# A nanobody against a helical face of a Chitinophaga PH domain-containing protein

Target, a PH domain-containing protein from Chitinophaga (possibly a single domain of it): MEVSSQTSDLEQINDWKAAIDAARDALRSMRSQLEQAAFTKKDDEFRAQIEHFQNQFIRQMEVADEMHHDLRQSAKKISNNGQLTVLHDDRPVEDLDTLNDRMLTFRKLYNELQKEFDAFIAF

Starting binder, a 121-residue nanobody: QLQLVETGGGLVKPGGSLRLSCVVSGFRFILAAFAWVRQAPGKELEWVSSINLFIDFTYYEDSVKGRFTISTDNAKNTLYLQMSSLKPEDTAVYYCARIRRVNGEWHFDHWGQGTQVTVSS

The two are predicted to dock like this:
């Protein structure tokens, strides 16, 4: 039973890592689109929106990188049968329920940013 | 115990429409990505459409763009493929699958049993 539970937990973490990687790729693409759009208009309001999205993409990417790191730490703990709780950083290894809540929160905020950006870039 | 169950296939005339359904259980649906894949008689599997619910994004194979629409009902953990303007070459067994990105590539790791779609006069 415990071996089956540990295997299922690793699959869940790998799925979450894949979801974060997809979001990182999408953020890089949106940032590239934003950089190209920056050459199309020069008015102050447009440039303020460019800077707003630049800052939001940087922040969201930092959260994605942190989430990816924390998921890797949780996977290492499970793979070592709970023997590794902290590696070279100060951050504790989080349990799966906490990671799940963080994944849902990340998804909500990411989707809101994507929708705002899509509306902005379409016009 | 992840399960995917397809329904909605059948016989339809050219130009007609069908909606396929795939009920997913045993997984966190809204954190996942899914695909529709088809296999025509005597041919290899062909990817048709994907949806990544985590980033809320859809993808389509070129030959189905504008004719097929992938969507979900998140409350029912159900994936749909709305097919319209059907052609005889759309005849195939249609599978839904869970997908995930591993090392920059998409992998299919769980499959339904498939549902037959036949487009014929």
């Amino acid at each position: 039973m415990e071996v089956s539970s540990q295997t299922s937990d690793l699959e869940q973490i790998n799925d979450w890592k894949a979801a974060i990687d997809a979001a990182r790729d999408a953020l890089r693409s949106m940032r590239s689109q934003l950089e190209q759009a920056a050459f199309t208009k020069k008015d102050d309001e447009f440039r303020a929106q460019i800077e707003h999205f630049q800052n939001q993409f940087i922040r969201q990417m930092e959260v994605a990188d942190e989430m990816h790191h924390d998921l890797r730490q949780s996977a290492k703990k499970i793979s070592n049968n709970g023997q590794l709780t902290v590696l070279h950083d100060d951050r504790p290894v989080e349990d799966l329920d906490t990671l799940n809540d963080r994944m849902l929160t990340f998804r909500k905020l990411y989707n809101e940013l994507q929708k705002e950006f899509d509306a902005f870039i379409a016009f | 115990q992840l399960q995917l169950v397809e329904t909605g296939g059948g016989l339809v005339k050219p130009g007609g429409s069908l909606r396929l359904s795939c009920v997913v259980s045993g997984f966190r649906f809204i954190l996942a990505a899914f695909a529709w894949v088809r296999q025509a008689p005597g041919k290899e599997l062909e990817w048709v459409s994907s949806i990544n619910l985590f980033i809320d994004f859809t993808y389509y194979e070129d030959s189905v763009k504008g004719r097929f629409t992938i969507s979900t009902d998140n409350a029912k953990n159900t994936l749909y493929l709305q097919m319209s303007s059907l052609k005889p070459e759309d005849t195939a067994v249609y599978y839904c699958a869970r997908i995930r990105r591993v090392n920059g590539e998409w992998h299919f790791d769980h499959w339904g049993q498939g549902t037959q779609v036949t487009v014929s006069s």

The site lay across target helices. Trp16, Ala19, Ile20, Ala23, Met103, Leu104, Phe106 and Tyr110 formed a largely nonpolar surface, accompanied by the charged Asp15 and Arg107 and the polar Asn100, Asn111 and Gln114. Of the nanobody's binding loops, CDR1 sat near target Trp16 and Leu104, CDR2 near Ala23 and Arg107, and CDR3 near Asp15. Numbering ran sequentially along each chain and followed no antibody scheme.

All structures and binding changes came from a computational model's assessment of each interface, and none was measured. Each candidate carried one mutation and was compared with the parent, the best design up to that point.

## CDR2 and the surface around target Arg107

Put simply, leucine in place of Phe54 was predicted to make the binder stick to the target less tightly. The phenylalanine ring had nestled among target Ala19, Ile20, Ala23, Met103, Phe106 and Arg107, bridging the helices. The model could not place the leucine variant reliably, so its contacts were unknown. Leucine is also hydrophobic, but it probably lacked the size and flat face to fill this space. Phe54 stayed.

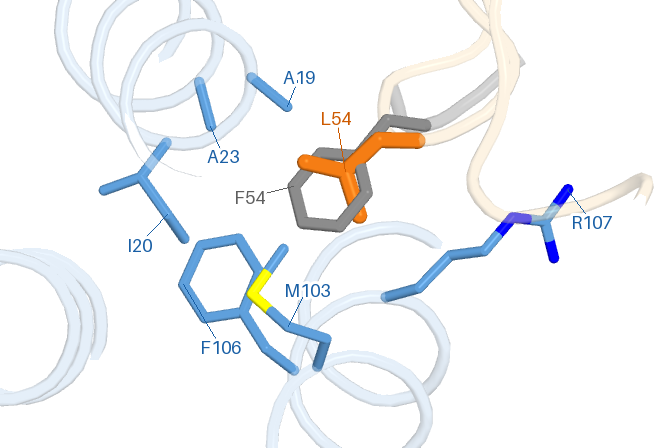
Leucine in place of binder Phe54, with the old side chain gray, the new one orange, and target Ala19, Ile20, Ala23, Met103, Phe106 and Arg107 blue. In every panel, a dashed line is a polar contact in that particular model; the text follows the consensus of the predictions, so the two can differ.

According to the structural model, threonine in place of Asp56 increased binding to the target. The aspartate had only grazed target Asn111 and Gln114. Threonine formed a hydrogen bond to Asn111, as did the backbone of binder Phe54, while binder Arg100 settled against target Asp15. A neutral hydroxyl may have suited this polar edge better than a carboxylate, which is costly to draw out of water. The Thr56 candidate became the parent.

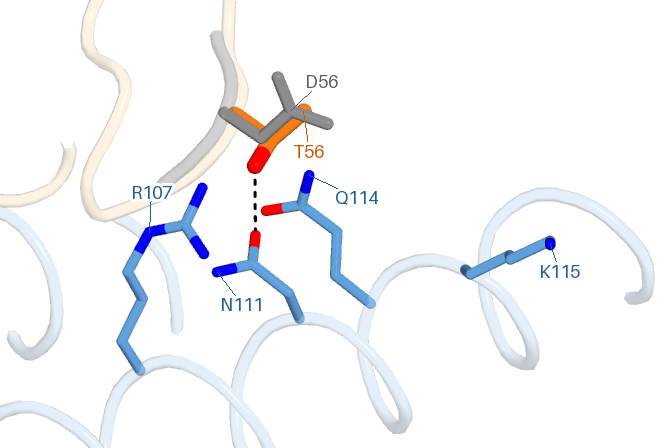
Threonine in place of binder Asp56, beside target Arg107, Asn111, Gln114 and Lys115.

With glycine in place of Leu53, the binder's predicted affinity moved sharply downward. Leu53 had been hydrogen-bonded to target Arg107 through its backbone, and the variant gave no dependable bound structure. Glycine has the same backbone groups, so that contact alone did not explain the loss. Its extra flexibility may have unsettled the loop just before Phe54. The parent was retained.

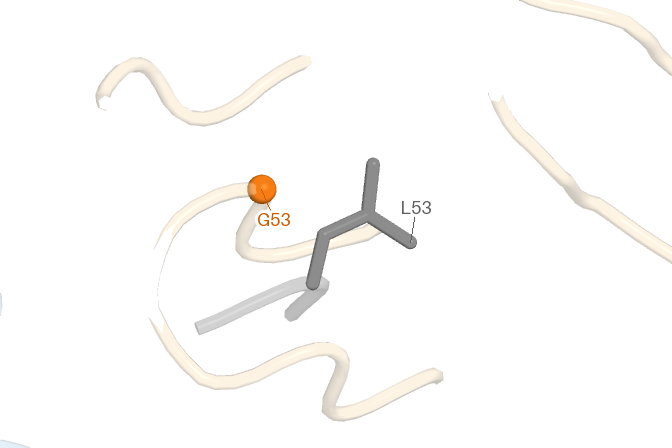
Glycine in place of binder Leu53, with no target residue close enough to be drawn.

## CDR1 beside target Trp16 and Leu104

As a variant of the parent, the candidate with leucine in place of Ile30 was predicted to be a far stronger binder. Both residues lay against target Leu104 and Arg107 and made a backbone hydrogen bond to Arg107. The difference appeared at binder Arg28, which gained a hydrogen bond to target Gln12 and contact with Trp16. Moving the side-chain branch away from the backbone may have let CDR1 sit more comfortably. Leu30 was carried forward with Thr56.

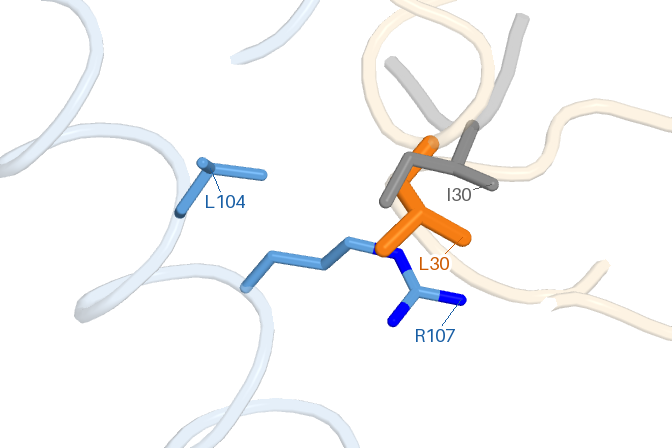
Leucine in place of binder Ile30, beside target Leu104 and Arg107.

In the variant with tyrosine in place of Arg28, the binder's modelled hold on the target was about unchanged. Arginine had hydrogen-bonded to target Gln12 and Asn100 and leaned on Trp16 and Asn100. Tyrosine rested against the same residues without the hydrogen bonds, so ring contact perhaps made up for the lost polar bonding. The parent kept Arg28.

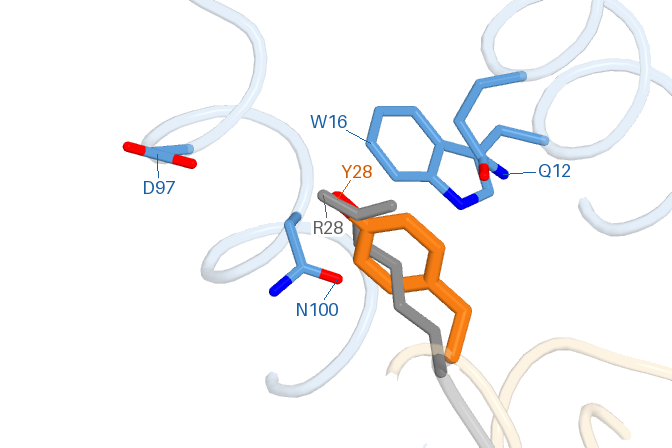
Tyrosine in place of binder Arg28, near target Gln12, Trp16, Asp97 and Asn100.

## CDR2 at target Tyr110 and CDR3 at target Asp15

Put simply, proline in place of Ile55 made the binder stick far less tightly in the prediction. Isoleucine had covered target Ala22, Ala23 and Tyr110, with a backbone hydrogen bond to Gln114. The variant's position on the target was uncertain. Proline restricts the backbone and has no amide hydrogen, so it may have distorted CDR2 as well as offering less nonpolar surface. Ile55 stayed.

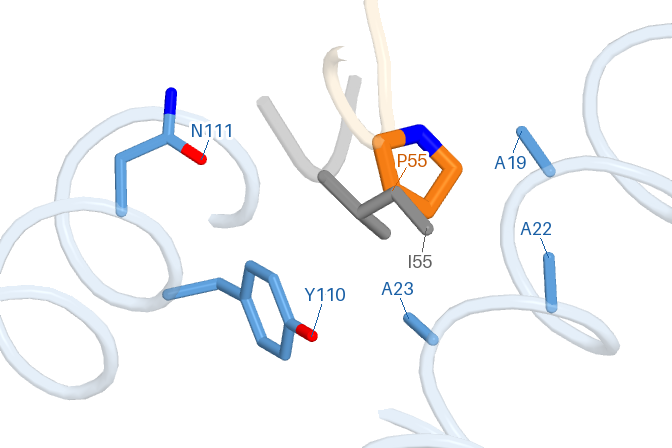
Proline in place of binder Ile55, near target Ala19, Ala22, Ala23, Tyr110 and Asn111.

According to the structural model, histidine in place of Arg100 decreased binding. The CDR3 arginine had lain along target Asp15 and formed a salt bridge with it, whereas histidine scarcely reached it. Binder Arg28 also exchanged its hydrogen bond to target Gln12 for a salt bridge with Asp97. Being shorter and mostly uncharged, histidine was probably a poor partner for Asp15, and it was not kept.

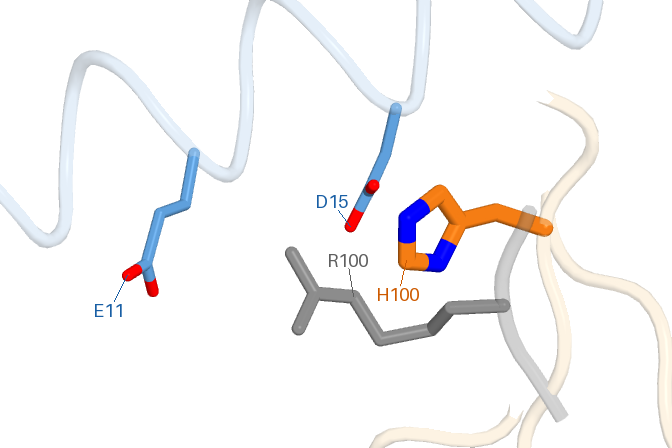
Histidine in place of binder Arg100, near target Glu11 and Asp15.

## CDR1 over target Met103 and Leu104

With lysine in place of Leu31, computed affinity fell steeply. Leucine had fitted against target Trp16, Met103 and Leu104, and the model found no convincing placement for the variant. Lysine's charged tip would likely have had to shed water in this nonpolar patch with little in return. The parent was unchanged.

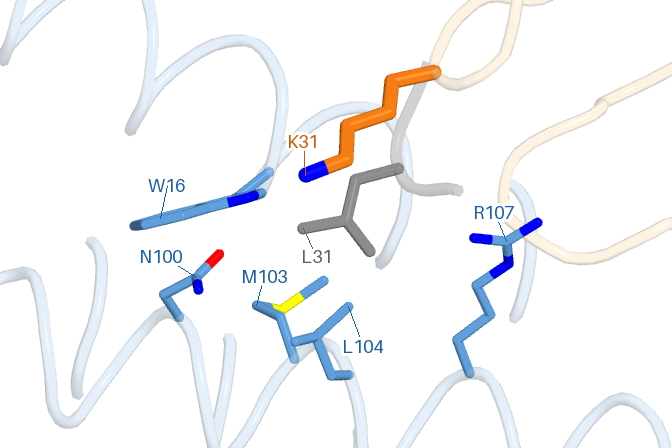
Lysine in place of binder Leu31, near target Trp16, Asn100, Met103, Leu104 and Arg107.

Relative to the parent, the candidate with glutamate in place of Leu30 was a far weaker binder in the model. Leucine had contacted target Leu104 and Arg107, while the variant's binding arrangement was too uncertain to read. An acid might seem a natural partner for Arg107, but this position probably needed nonpolar contact with Leu104 and the arginine's hydrocarbon stem. Leu30 stayed.

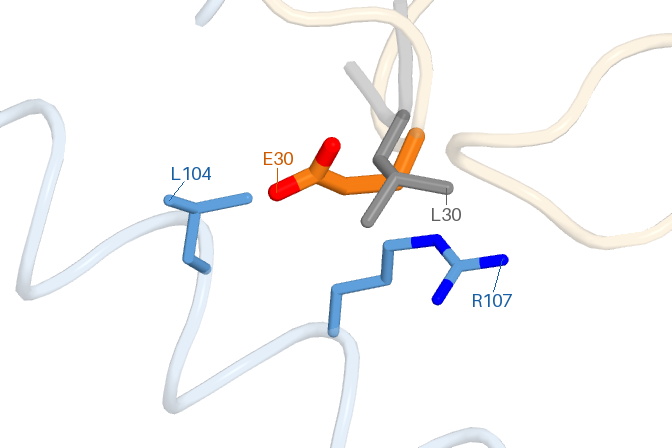
Glutamate in place of binder Leu30, with the variant laid onto the parent's pose beside target Leu104 and Arg107.

In the variant with aspartate in place of Leu31, the predicted hold on the target was much weaker. Aspartate touched target Trp16 and hydrogen-bonded to it, but gave up leucine's contacts with Met103 and Leu104. Binder Leu30 lost target Leu104, Phe54 lost Ile20, and Ile55 lost its backbone bond to Gln114. New contacts from binder Arg28, Arg100 and Arg101 to target Gln12, Ala18 and Ala22, respectively, did not compensate. Charge of either sign thus appeared unsuited to this patch, and Leu31 was retained.

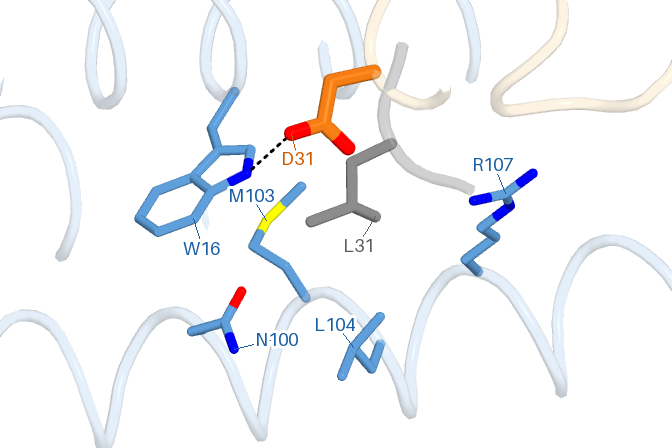
Aspartate in place of binder Leu31, near target Trp16, Asn100, Met103, Leu104 and Arg107.

Put simply, aspartate in place of Leu30 was predicted to make the binder stick much less tightly. No trustworthy complex emerged to compare with leucine's contacts at target Leu104 and Arg107. Since the short acid fared badly just as the longer one had, the trouble was more likely charge and lost nonpolar surface than reach. The mutation was dropped.

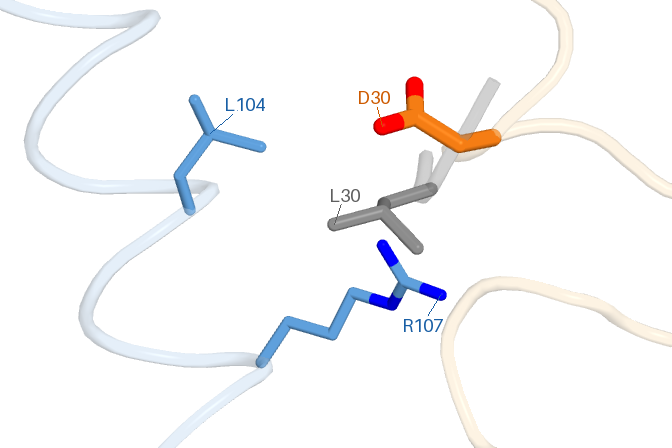
Aspartate in place of binder Leu30, beside target Leu104 and Arg107.

## The polar rim at target Asp15 and Asn100

According to the structural model, valine in place of Arg100 greatly decreased binding. Valine only brushed target Asp15 and could not replace the salt bridge. Farther away, binder Leu30 lost contact with target Leu104, and Ile55 lost its backbone bond to Gln114. Together with the histidine result, this suggested that the position needed a long, positively charged side chain. Arg100 stayed.

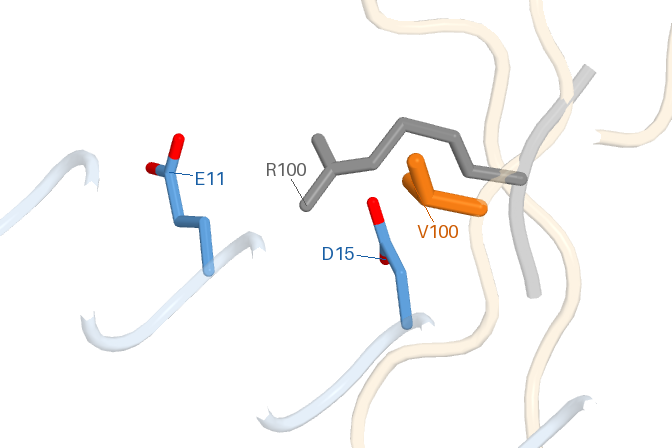
Valine in place of binder Arg100, near target Glu11 and Asp15.

With glutamate in place of Arg28, predicted affinity moved upward. This CDR1 position kept a hydrogen bond to target Asn100, let go of Gln12 and Trp16, and came to rest against Leu104. Positive arginine and neutral tyrosine had performed alike, so the gain may have reflected local fit more than charge. The Glu28 candidate became the parent.

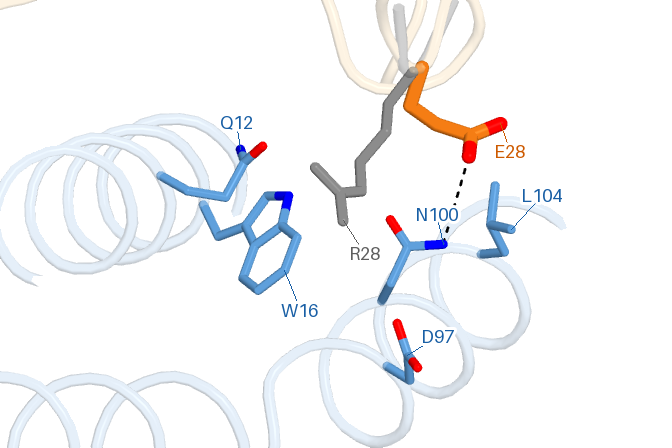
Glutamate in place of binder Arg28, near target Gln12, Trp16, Asp97, Asn100 and Leu104.

## The nonpolar centre beneath CDR1 and CDR2

As a variant of this parent, the candidate with glutamate in place of Ile55 was computed to be a far weaker binder. Isoleucine had lain over target Ala22, Ala23 and Tyr110 and bonded to Gln114 through its backbone. The variant could not be positioned with confidence. That surface offered no positive partner for a carboxylate, and both glutamate and proline had plausibly sacrificed isoleucine's hydrophobic fit. The mutation was not kept.

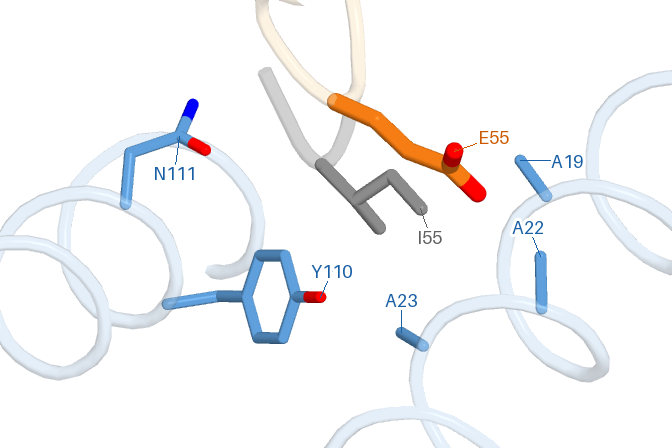
Glutamate in place of binder Ile55, near target Ala19, Ala22, Ala23, Tyr110 and Asn111.

In the variant with phenylalanine in place of Leu31, the modelled hold on the target was far weaker. The ring met target Trp16, Met103 and Leu104, just as leucine had. Binder Glu28, however, left target Asn100 and Leu104 and hydrogen-bonded to Gln12 and Trp16 instead. These contacts did not readily explain so large a loss, though the bulkier ring may have displaced CDR1. Hydrophobicity alone seemed insufficient, and Leu31 stayed.

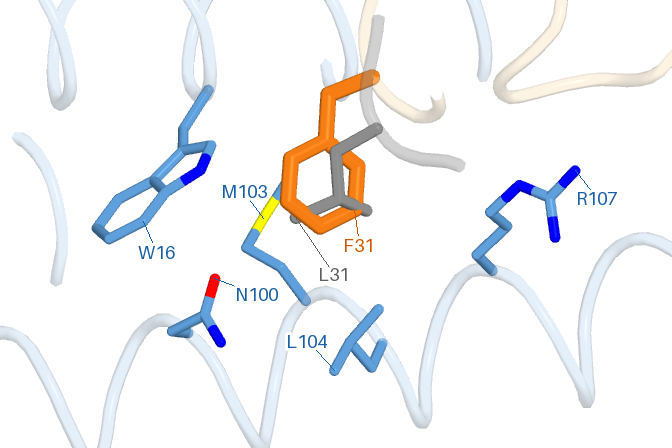
Phenylalanine in place of binder Leu31, near target Trp16, Asn100, Met103, Leu104 and Arg107.

Put simply, glycine in place of Leu53, now in a parent carrying Glu28 and Leu30, was again predicted to make the binder stick far less tightly. The parent had the backbone hydrogen bond to target Arg107, and the variant once more lacked a reliable placement. The changes in CDR1 apparently did not relieve CDR2's need for a residue that supported its shape. Leu53 was retained.

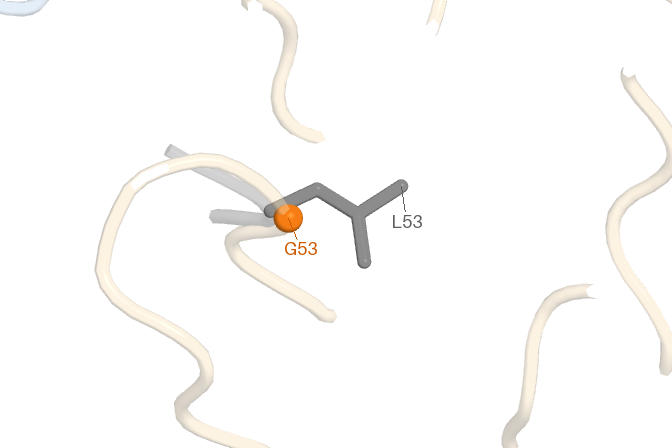
Glycine in place of binder Leu53, with no target residue near enough to appear.

According to the structural model, leucine in place of Phe54 greatly decreased binding when made in the current parent. This time the contacts could be read. Leucine still met target Ala19, Phe106 and Arg107 and kept the backbone bond to Asn111, but no longer reached Ile20 or Met103. A new contact between binder Leu31 and target Arg107 did not make up the difference. This supported the inference that the larger ring was needed to span the helices, and Phe54 stayed.

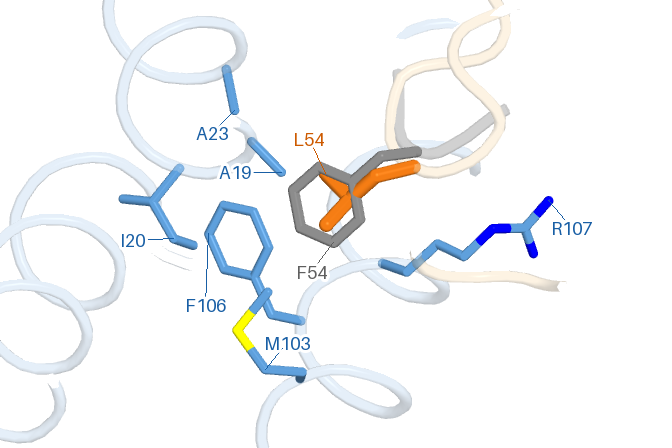
Leucine in place of binder Phe54, among target Ala19, Ile20, Ala23, Met103, Phe106 and Arg107.

## The whole interface

The best design overall had glutamate in place of Arg28, leucine in place of Ile30 and threonine in place of Asp56. It was predicted to bind far better than the start, with a confidently modelled interface.

Final binder: QLQLVETGGGLVKPGGSLRLSCVVSGFEFLLAAFAWVRQAPGKELEWVSSINLFITFTYYEDSVKGRFTISTDNAKNTLYLQMSSLKPEDTAVYYCARIRRVNGEWHFDHWGQGTQVTVSS

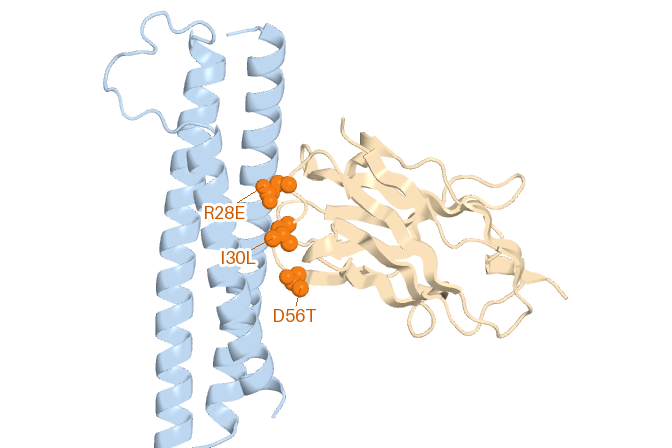
The final complex, with the target pale blue, the binder pale orange and the side chains that differ from the start shown as orange spheres.

The predictions favored a closely fitted hydrophobic centre on the binder: aromatic Phe54 between the target helices, Ile55 over target Ala22, Ala23 and Tyr110, Leu31 against Trp16, Met103 and Leu104, and Leu30 beside Arg107. The backbones of binder Leu30, Leu53, Phe54 and Ile55 added hydrogen bonds to target Arg107, Asn111 and Gln114, so loop shape probably mattered alongside side-chain chemistry.

At the rim, they favored a small neutral hydrogen-bonding residue at binder position 56 for target Asn111, and a long positive side chain at 100, where arginine joined binder Arg98 in pairing with target Asp15. Binder position 28 accepted varied chemistry, with glutamate the best of those tried. The changes to avoid, as modelled, were acids at 30 or 55, either charge or a bulky ring at 31, glycine at 53, proline at 55, the smaller leucine at 54, and loss of the salt bridge at 100.